The target is a BAG domain-containing protein from Agaricomycetes.

Target sequence: MALNIKWGRDRFTLQLPPPDTPLGVVRSVISDYTHLPPQSFKMVHSGAVMKDDAAPLSAYALRPNSTITVIGSADPLPTKPQPPAPATESTATSKIQSELVQVRDNLVPALETYLASKPSQENASVLKKEHIRLSEMLLQSLLRLDSVHTEPDWESARLQRKEAVKELQMHLDRLDAGKHAL

Starting minibinder sequence: SELREIVRDLLAYYLARGLNLGSEPAQYYLWRRKKQLGVSKEEFRRIMEEVFREFGVDNPPIYDR

The predicted pose of the binder on its target:
């Protein structure tokens, strides 16, 4: 009694659980084997994505020797996991505020230090590298904010994301305007 | 090219999240990379078209910057 799991070029088998077993159980076993976070991959059977972890396996017509194809891998770059839980407005606003806290606590002080620095022969290389580093990190934060899922009727989350994006762009504009000529 | 790899990485990042590169922040990011690397508008458009073709994604965003 086996399910065949196909993940890229890798294959393994599971014992076929009872038909009333929730799909989430199978997802957990696959997650453990692949070392992928549970929500970072899709499970496909007979050309259909199996999305409902609360649904029993019988709802997906799984039989002995059925094949489940796992689509996904360790994240490419940047290496952030897929959103793991069902998205809510509270989840979206928490992600936005967490990113802003990180930016304000870690990047803005470094930006202020860079802008206040006086260029010299001794620090020219360090300042050039710091400008590149700040630009990269602020841009990646901007992209993470843009990727936060929102629904059209989540007015608070959409406003918070829009305002956060503008704040990041302001920091990037300040960085560009204050670039030391070296 | 370095810009080509940047475009591949960004597209993969957005596609993994069910997004496309049409958003203003994605356009801003790509514009800054193009300028940073000194890539012409024509070469950038070519890179975008080729990368989108590699991923099997239609209609790359228009880049007018």

All structures and changes in binding described here come from computation, not measurement.

## Asp9Glu and Pro25Ala

The first mutant combines Asp9Glu with Pro25Ala and is expected to be a much stronger binder than the starting design. In the binder's second helix, Ala25 rests against the same target residues as the proline: Leu142, Asp146 and Val165. In the first helix, Asp9 only grazes target Leu77, and Glu9 has no lasting partner. Binder Glu24 loses its hydrogen bond to target Gln169.

These contacts do not explain the gain, and neither substitution can be credited alone. Both are carried forward in the current lead.

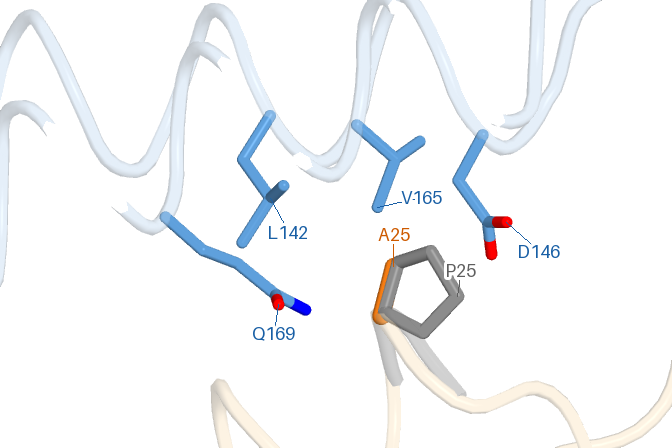
Pro25Ala beside target Leu142, Asp146, Val165 and Gln169, with the old side chain gray, the new one orange and target residues blue. In every panel, a dashed line is a polar contact in that particular model; the text goes by what most predictions agree on, which may be fewer bonds.

## Glu24Met and Arg33Ile

Together, Glu24Met and Arg33Ile in the second helix are predicted to destabilize the complex severely. Arg33 forms a salt bridge with target Glu136, whereas the uncharged isoleucine merely brushes target Leu139. Position 24 remains at the fringe of target Gln169. The binder moves, drawing its Ala25 away from target Val165. The lost salt bridge is the likeliest cause, although the methionine may contribute.

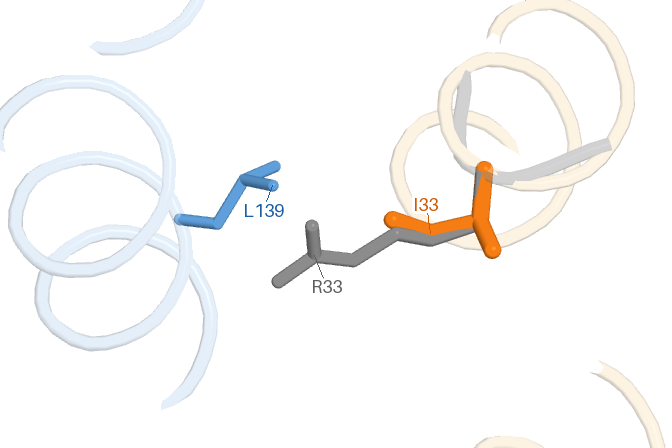
Arg33Ile near target Leu139.

## Arg17Ala and Arg33Trp

A mutant carrying Arg17Ala and Arg33Trp is expected to be a far weaker binder than the current lead. It cannot be placed reliably on the target, so its contacts are unknown. In the lead, Arg17 of the first helix only skims target Ser147, while Arg33 pairs with target Glu136. Tryptophan cannot supply that charge, which again suggests, without proving, that Arg33 matters.

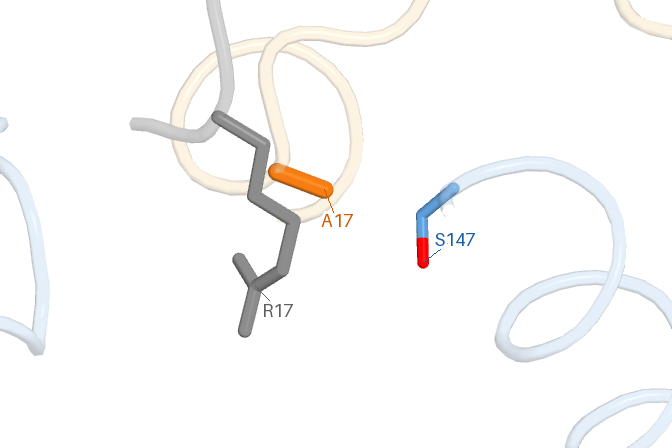
Arg17Ala near target Ser147, with the mutant superimposed on the lead's pose.

## Tyr29Ala

Tyr29Ala is predicted to destabilize the complex. The tyrosine projects from the second helix onto target Leu139 and Leu143, which a methyl group can scarcely reach. As the binder resettles, its Leu19 replaces its Leu10 against target Leu143, and its Tyr28 gains a hydrogen bond to the backbone of target Gln169. However, binder Tyr13 and Tyr14 lose their hydrogen bonds to target Ser147 and Asp146. Tyr29 thus appears both to cover a hydrophobic patch and to help position the neighboring helix.

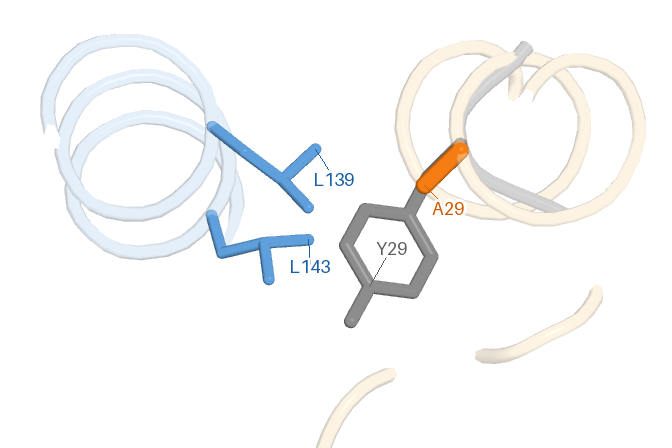
Tyr29Ala opposite target Leu139 and Leu143.

## Leu10Lys and Phe55Asp

With Leu10Lys and Phe55Asp, the design is expected to be a much weaker binder. Leu10, in the first helix, lies against target Leu143; lysine makes only glancing contact with target Glu136. In the altered arrangement, binder Tyr14 loses its hold on target Asp146, and binder Tyr13 trades its hydrogen bond to Ser147 for contact with Leu143.

Position 55, in the third helix, has no persistent target contact in either form, though a charge there could disturb the binder's fold. The two effects cannot be separated.

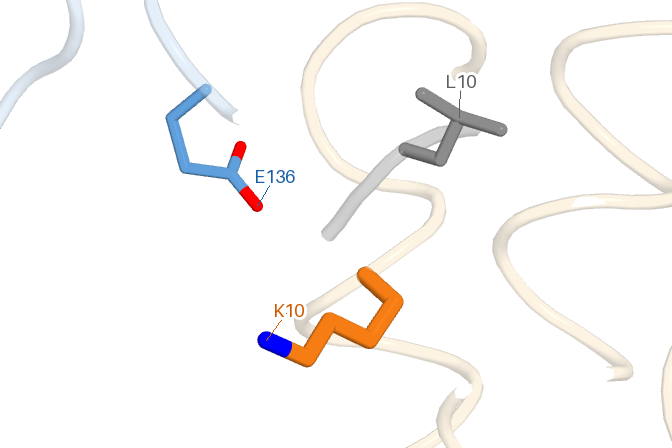
Leu10Lys near target Glu136.

## Ala26Val

Ala26Val, in the second helix, is predicted to stabilize the complex. Alanine and valine alike make only marginal contact with target Asp146, and the binder shifts so that its Tyr28 leaves target Leu142. No new contact accounts for the improvement, though the larger side chain may adjust how the helix sits. This mutant becomes the current lead.

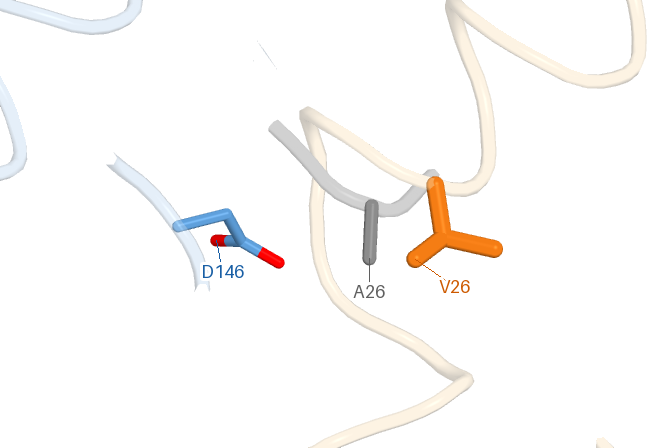
Ala26Val beside target Asp146.

## Leu10Tyr

A far weaker binder is expected from the single substitution Leu10Tyr. The leucine's contact with target Leu143 disappears, the tyrosine finds no stable partner on the target, and the binder changes position. Taken with the lysine mutant, this suggests that the site suits a compact aliphatic side chain better than a charged one or a bulky ring.

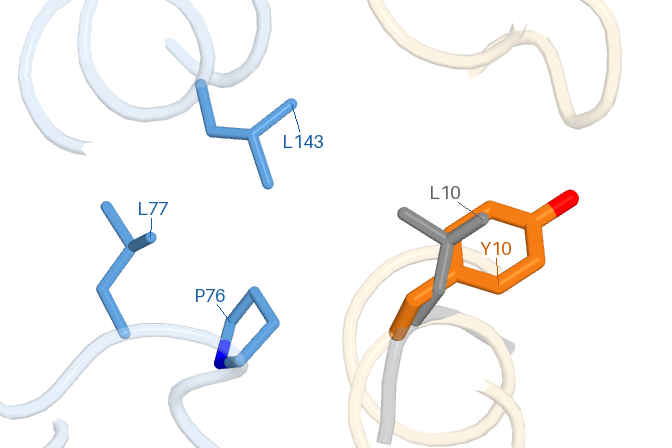
Leu10Tyr with target Pro76, Leu77 and Leu143.

## Tyr29Arg

Tyr29Arg is predicted to destabilize the complex greatly. No dependable binding arrangement emerges, so only the old contacts can guide interpretation. Tyrosine lays a broad ring across target Leu139 and Leu143. Arginine has ample length, but its charged, strongly hydrated tip is presumably a poor match for that nonpolar surface.

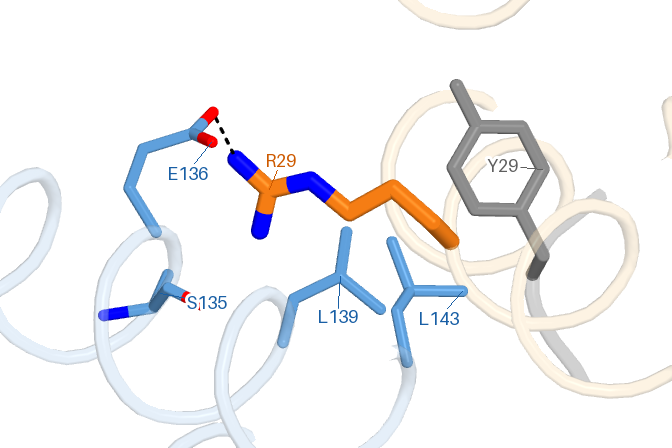
Tyr29Arg with target Ser135, Glu136, Leu139 and Leu143.

## Ser23Ala and Glu54Asp

Pairing Ser23Ala with Glu54Asp gives what is expected to be a much weaker binder. Ser23, in the loop before the second helix, forms a hydrogen bond with target Asp146 that alanine, lacking a hydroxyl, cannot keep. In the third helix, Glu54Asp removes only a faint contact with target Val44. The binder moves, returning its Tyr28 to target Leu142. The missing hydrogen bond is the more plausible cause, since a carboxylate at an interface needs polar partners, but Ser23Ala is not tested alone.

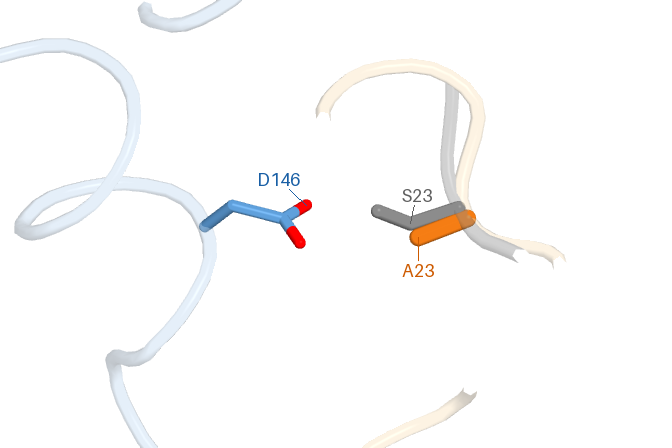
Ser23Ala beside target Asp146.

## Arg32Leu and Arg33Leu

The adjacent substitutions Arg32Leu and Arg33Leu are predicted to destabilize the complex sharply. From the second helix, Arg32 reaches three target residues: it hydrogen-bonds to Ser135, lies along Leu172 and forms a salt bridge with Asp176. In the repositioned mutant, Leu32 just grazes target Leu139, and Leu33 offers nothing in place of the bridge to target Glu136. The leucines seem to surrender polar interactions without gaining useful packing, though each one's share of the loss is unknown.

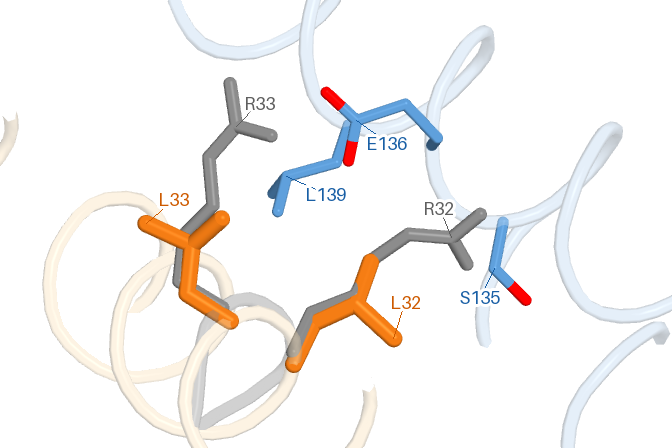
Arg32Leu and Arg33Leu near target Ser135, Glu136 and Leu139.

## Tyr13His

Tyr13His is predicted to leave the stability of the complex essentially unchanged. The tyrosine, in the first helix, leans on target Ser147 and hydrogen-bonds to it. After a shift of the binder, histidine bonds to target Asp75 instead, so one polar contact may compensate for the other. The current lead keeps Tyr13.

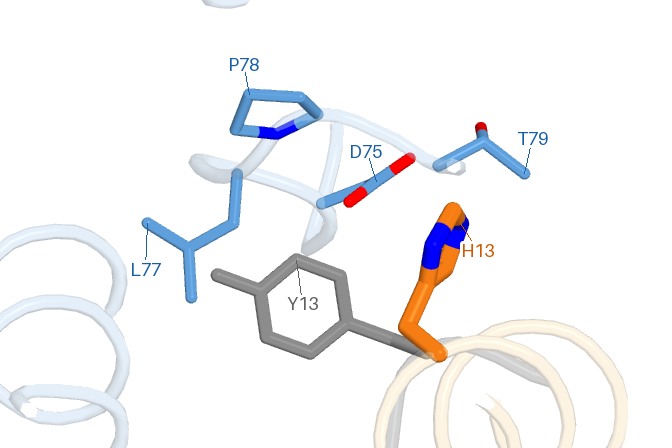
Tyr13His with target Asp75, Leu77, Pro78 and Thr79.

## Tyr29Phe

The Tyr29Phe mutant is expected to be a weaker binder. Phenylalanine still covers target Leu139 and Leu143, although the binder sits differently. The tyrosine shows no hydrogen bond to the target, so the contacts leave the loss unexplained. Its hydroxyl may help orient the ring or interact with water; a hydrophobic ring alone apparently falls short.

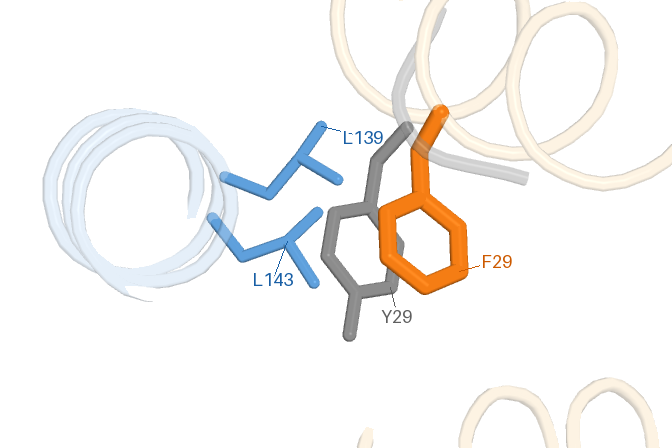
Tyr29Phe against target Leu139 and Leu143.

## Arg32Tyr

With Arg32Tyr, the design is expected to be a stronger binder. The arginine's hydrogen bond to target Ser135 and salt bridge with target Asp176 give way to a ring nestled among target Ser135, Leu139, Leu172 and Asp176. Binder Tyr28 also gains hydrogen bonds to the target backbone at Gln169 and Asp173, and binder Arg33 settles against Leu139.

Broad aromatic packing, with these neighboring gains, seems to outweigh the lost ion pair. Since position 32 needs no charge, the double leucine mutant probably suffers from poor filling of this site, the loss of Arg33, or both. Tyr32 joins the current lead.

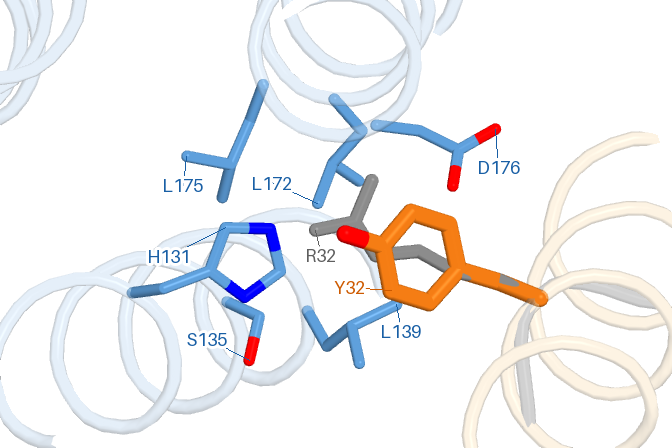
Arg32Tyr among target His131, Ser135, Leu139, Leu172, Leu175 and Asp176.

## Tyr28Lys

Tyr28Lys, in the second helix, is predicted to destabilize the complex. The tyrosine lies across target Gln169, Leu172 and Asp173, hydrogen-bonding to the backbone of Gln169 and to both backbone and side chain of Asp173. Lysine instead contacts target Leu142 and Gln169 and forms a salt bridge with Asp173.

As the binder shifts, its Glu24 backbone bonds to target Gln169, and its Tyr32 replaces its Gln36 as hydrogen-bond partner of target Ser135. These gains apparently do not repay the loss of the tyrosine's fit, and the lead keeps Tyr28.

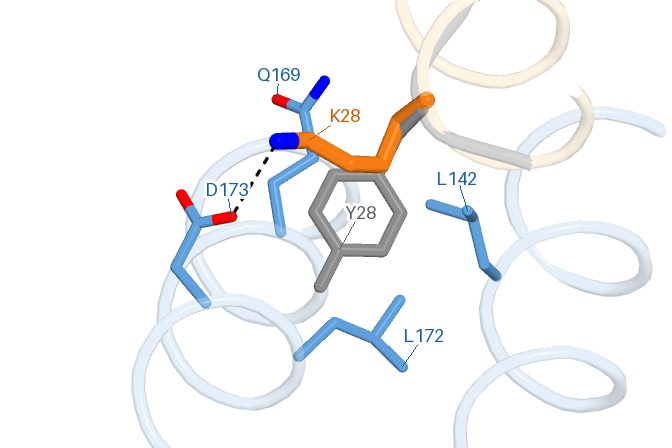
Tyr28Lys with target Leu142, Gln169, Leu172 and Asp173.

## Glu5Gln

The Glu5Gln mutant is expected to bind about as well as the current lead. Neither side chain at this first-helix position engages the target consistently, which probably explains the tolerance. The binder does move, and target Ser135 exchanges a hydrogen bond with binder Gln36 for one with binder Tyr32. The substitution is not retained.

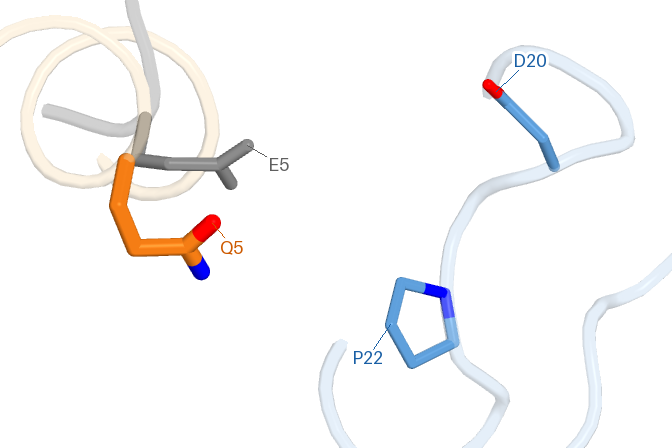
Glu5Gln with target Asp20 and Pro22.

## The resulting design

The best design is the lead established by Arg32Tyr, which also carries Asp9Glu, Pro25Ala and Ala26Val. Its interface is modelled with confidence, and it is expected to be a much stronger binder than the starting design.

Final sequence: SELREIVRELLAYYLARGLNLGSEAVQYYLWYRKKQLGVSKEEFRRIMEEVFREFGVDNPPIYDR

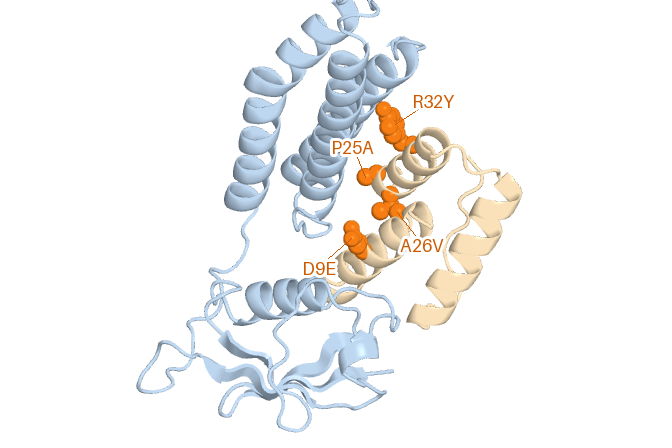
The final complex, with the target pale blue, the binder pale orange and the substituted side chains Glu9, Ala25, Val26 and Tyr32 as orange spheres.

## What the target wants

The predictions favor a binder that covers the target's helical patch of Leu139, Leu142, Leu143 and Leu172 while satisfying the polar residues around it. Tyrosines on the binder's second helix do much of this work: Tyr28 combines packing with hydrogen bonds, Tyr29 spans target Leu139 and Leu143, and Tyr32 fills the space between target Ser135 and Asp176. Binder position 10 favors leucine, and position 26 favors valine over alanine.

Paired substitutions give less certain support for a positive charge at binder position 33 facing target Glu136, a small hydrogen-bond donor at 23 facing target Asp146, and alanine at 25. Binder Tyr14 and Lys35 engage target Asp146 and Asp176, respectively, but remain untested, while positions 5 and 13 tolerate the changes tried.

The predictions argue against shrinking or charging binder Tyr29, or even removing its hydroxyl, and against a bulky ring at position 10. They also caution against assuming that every target carboxylate calls for a positive partner: at binder positions 28 and 32, a well-fitted tyrosine is favored over a side chain that forms a salt bridge.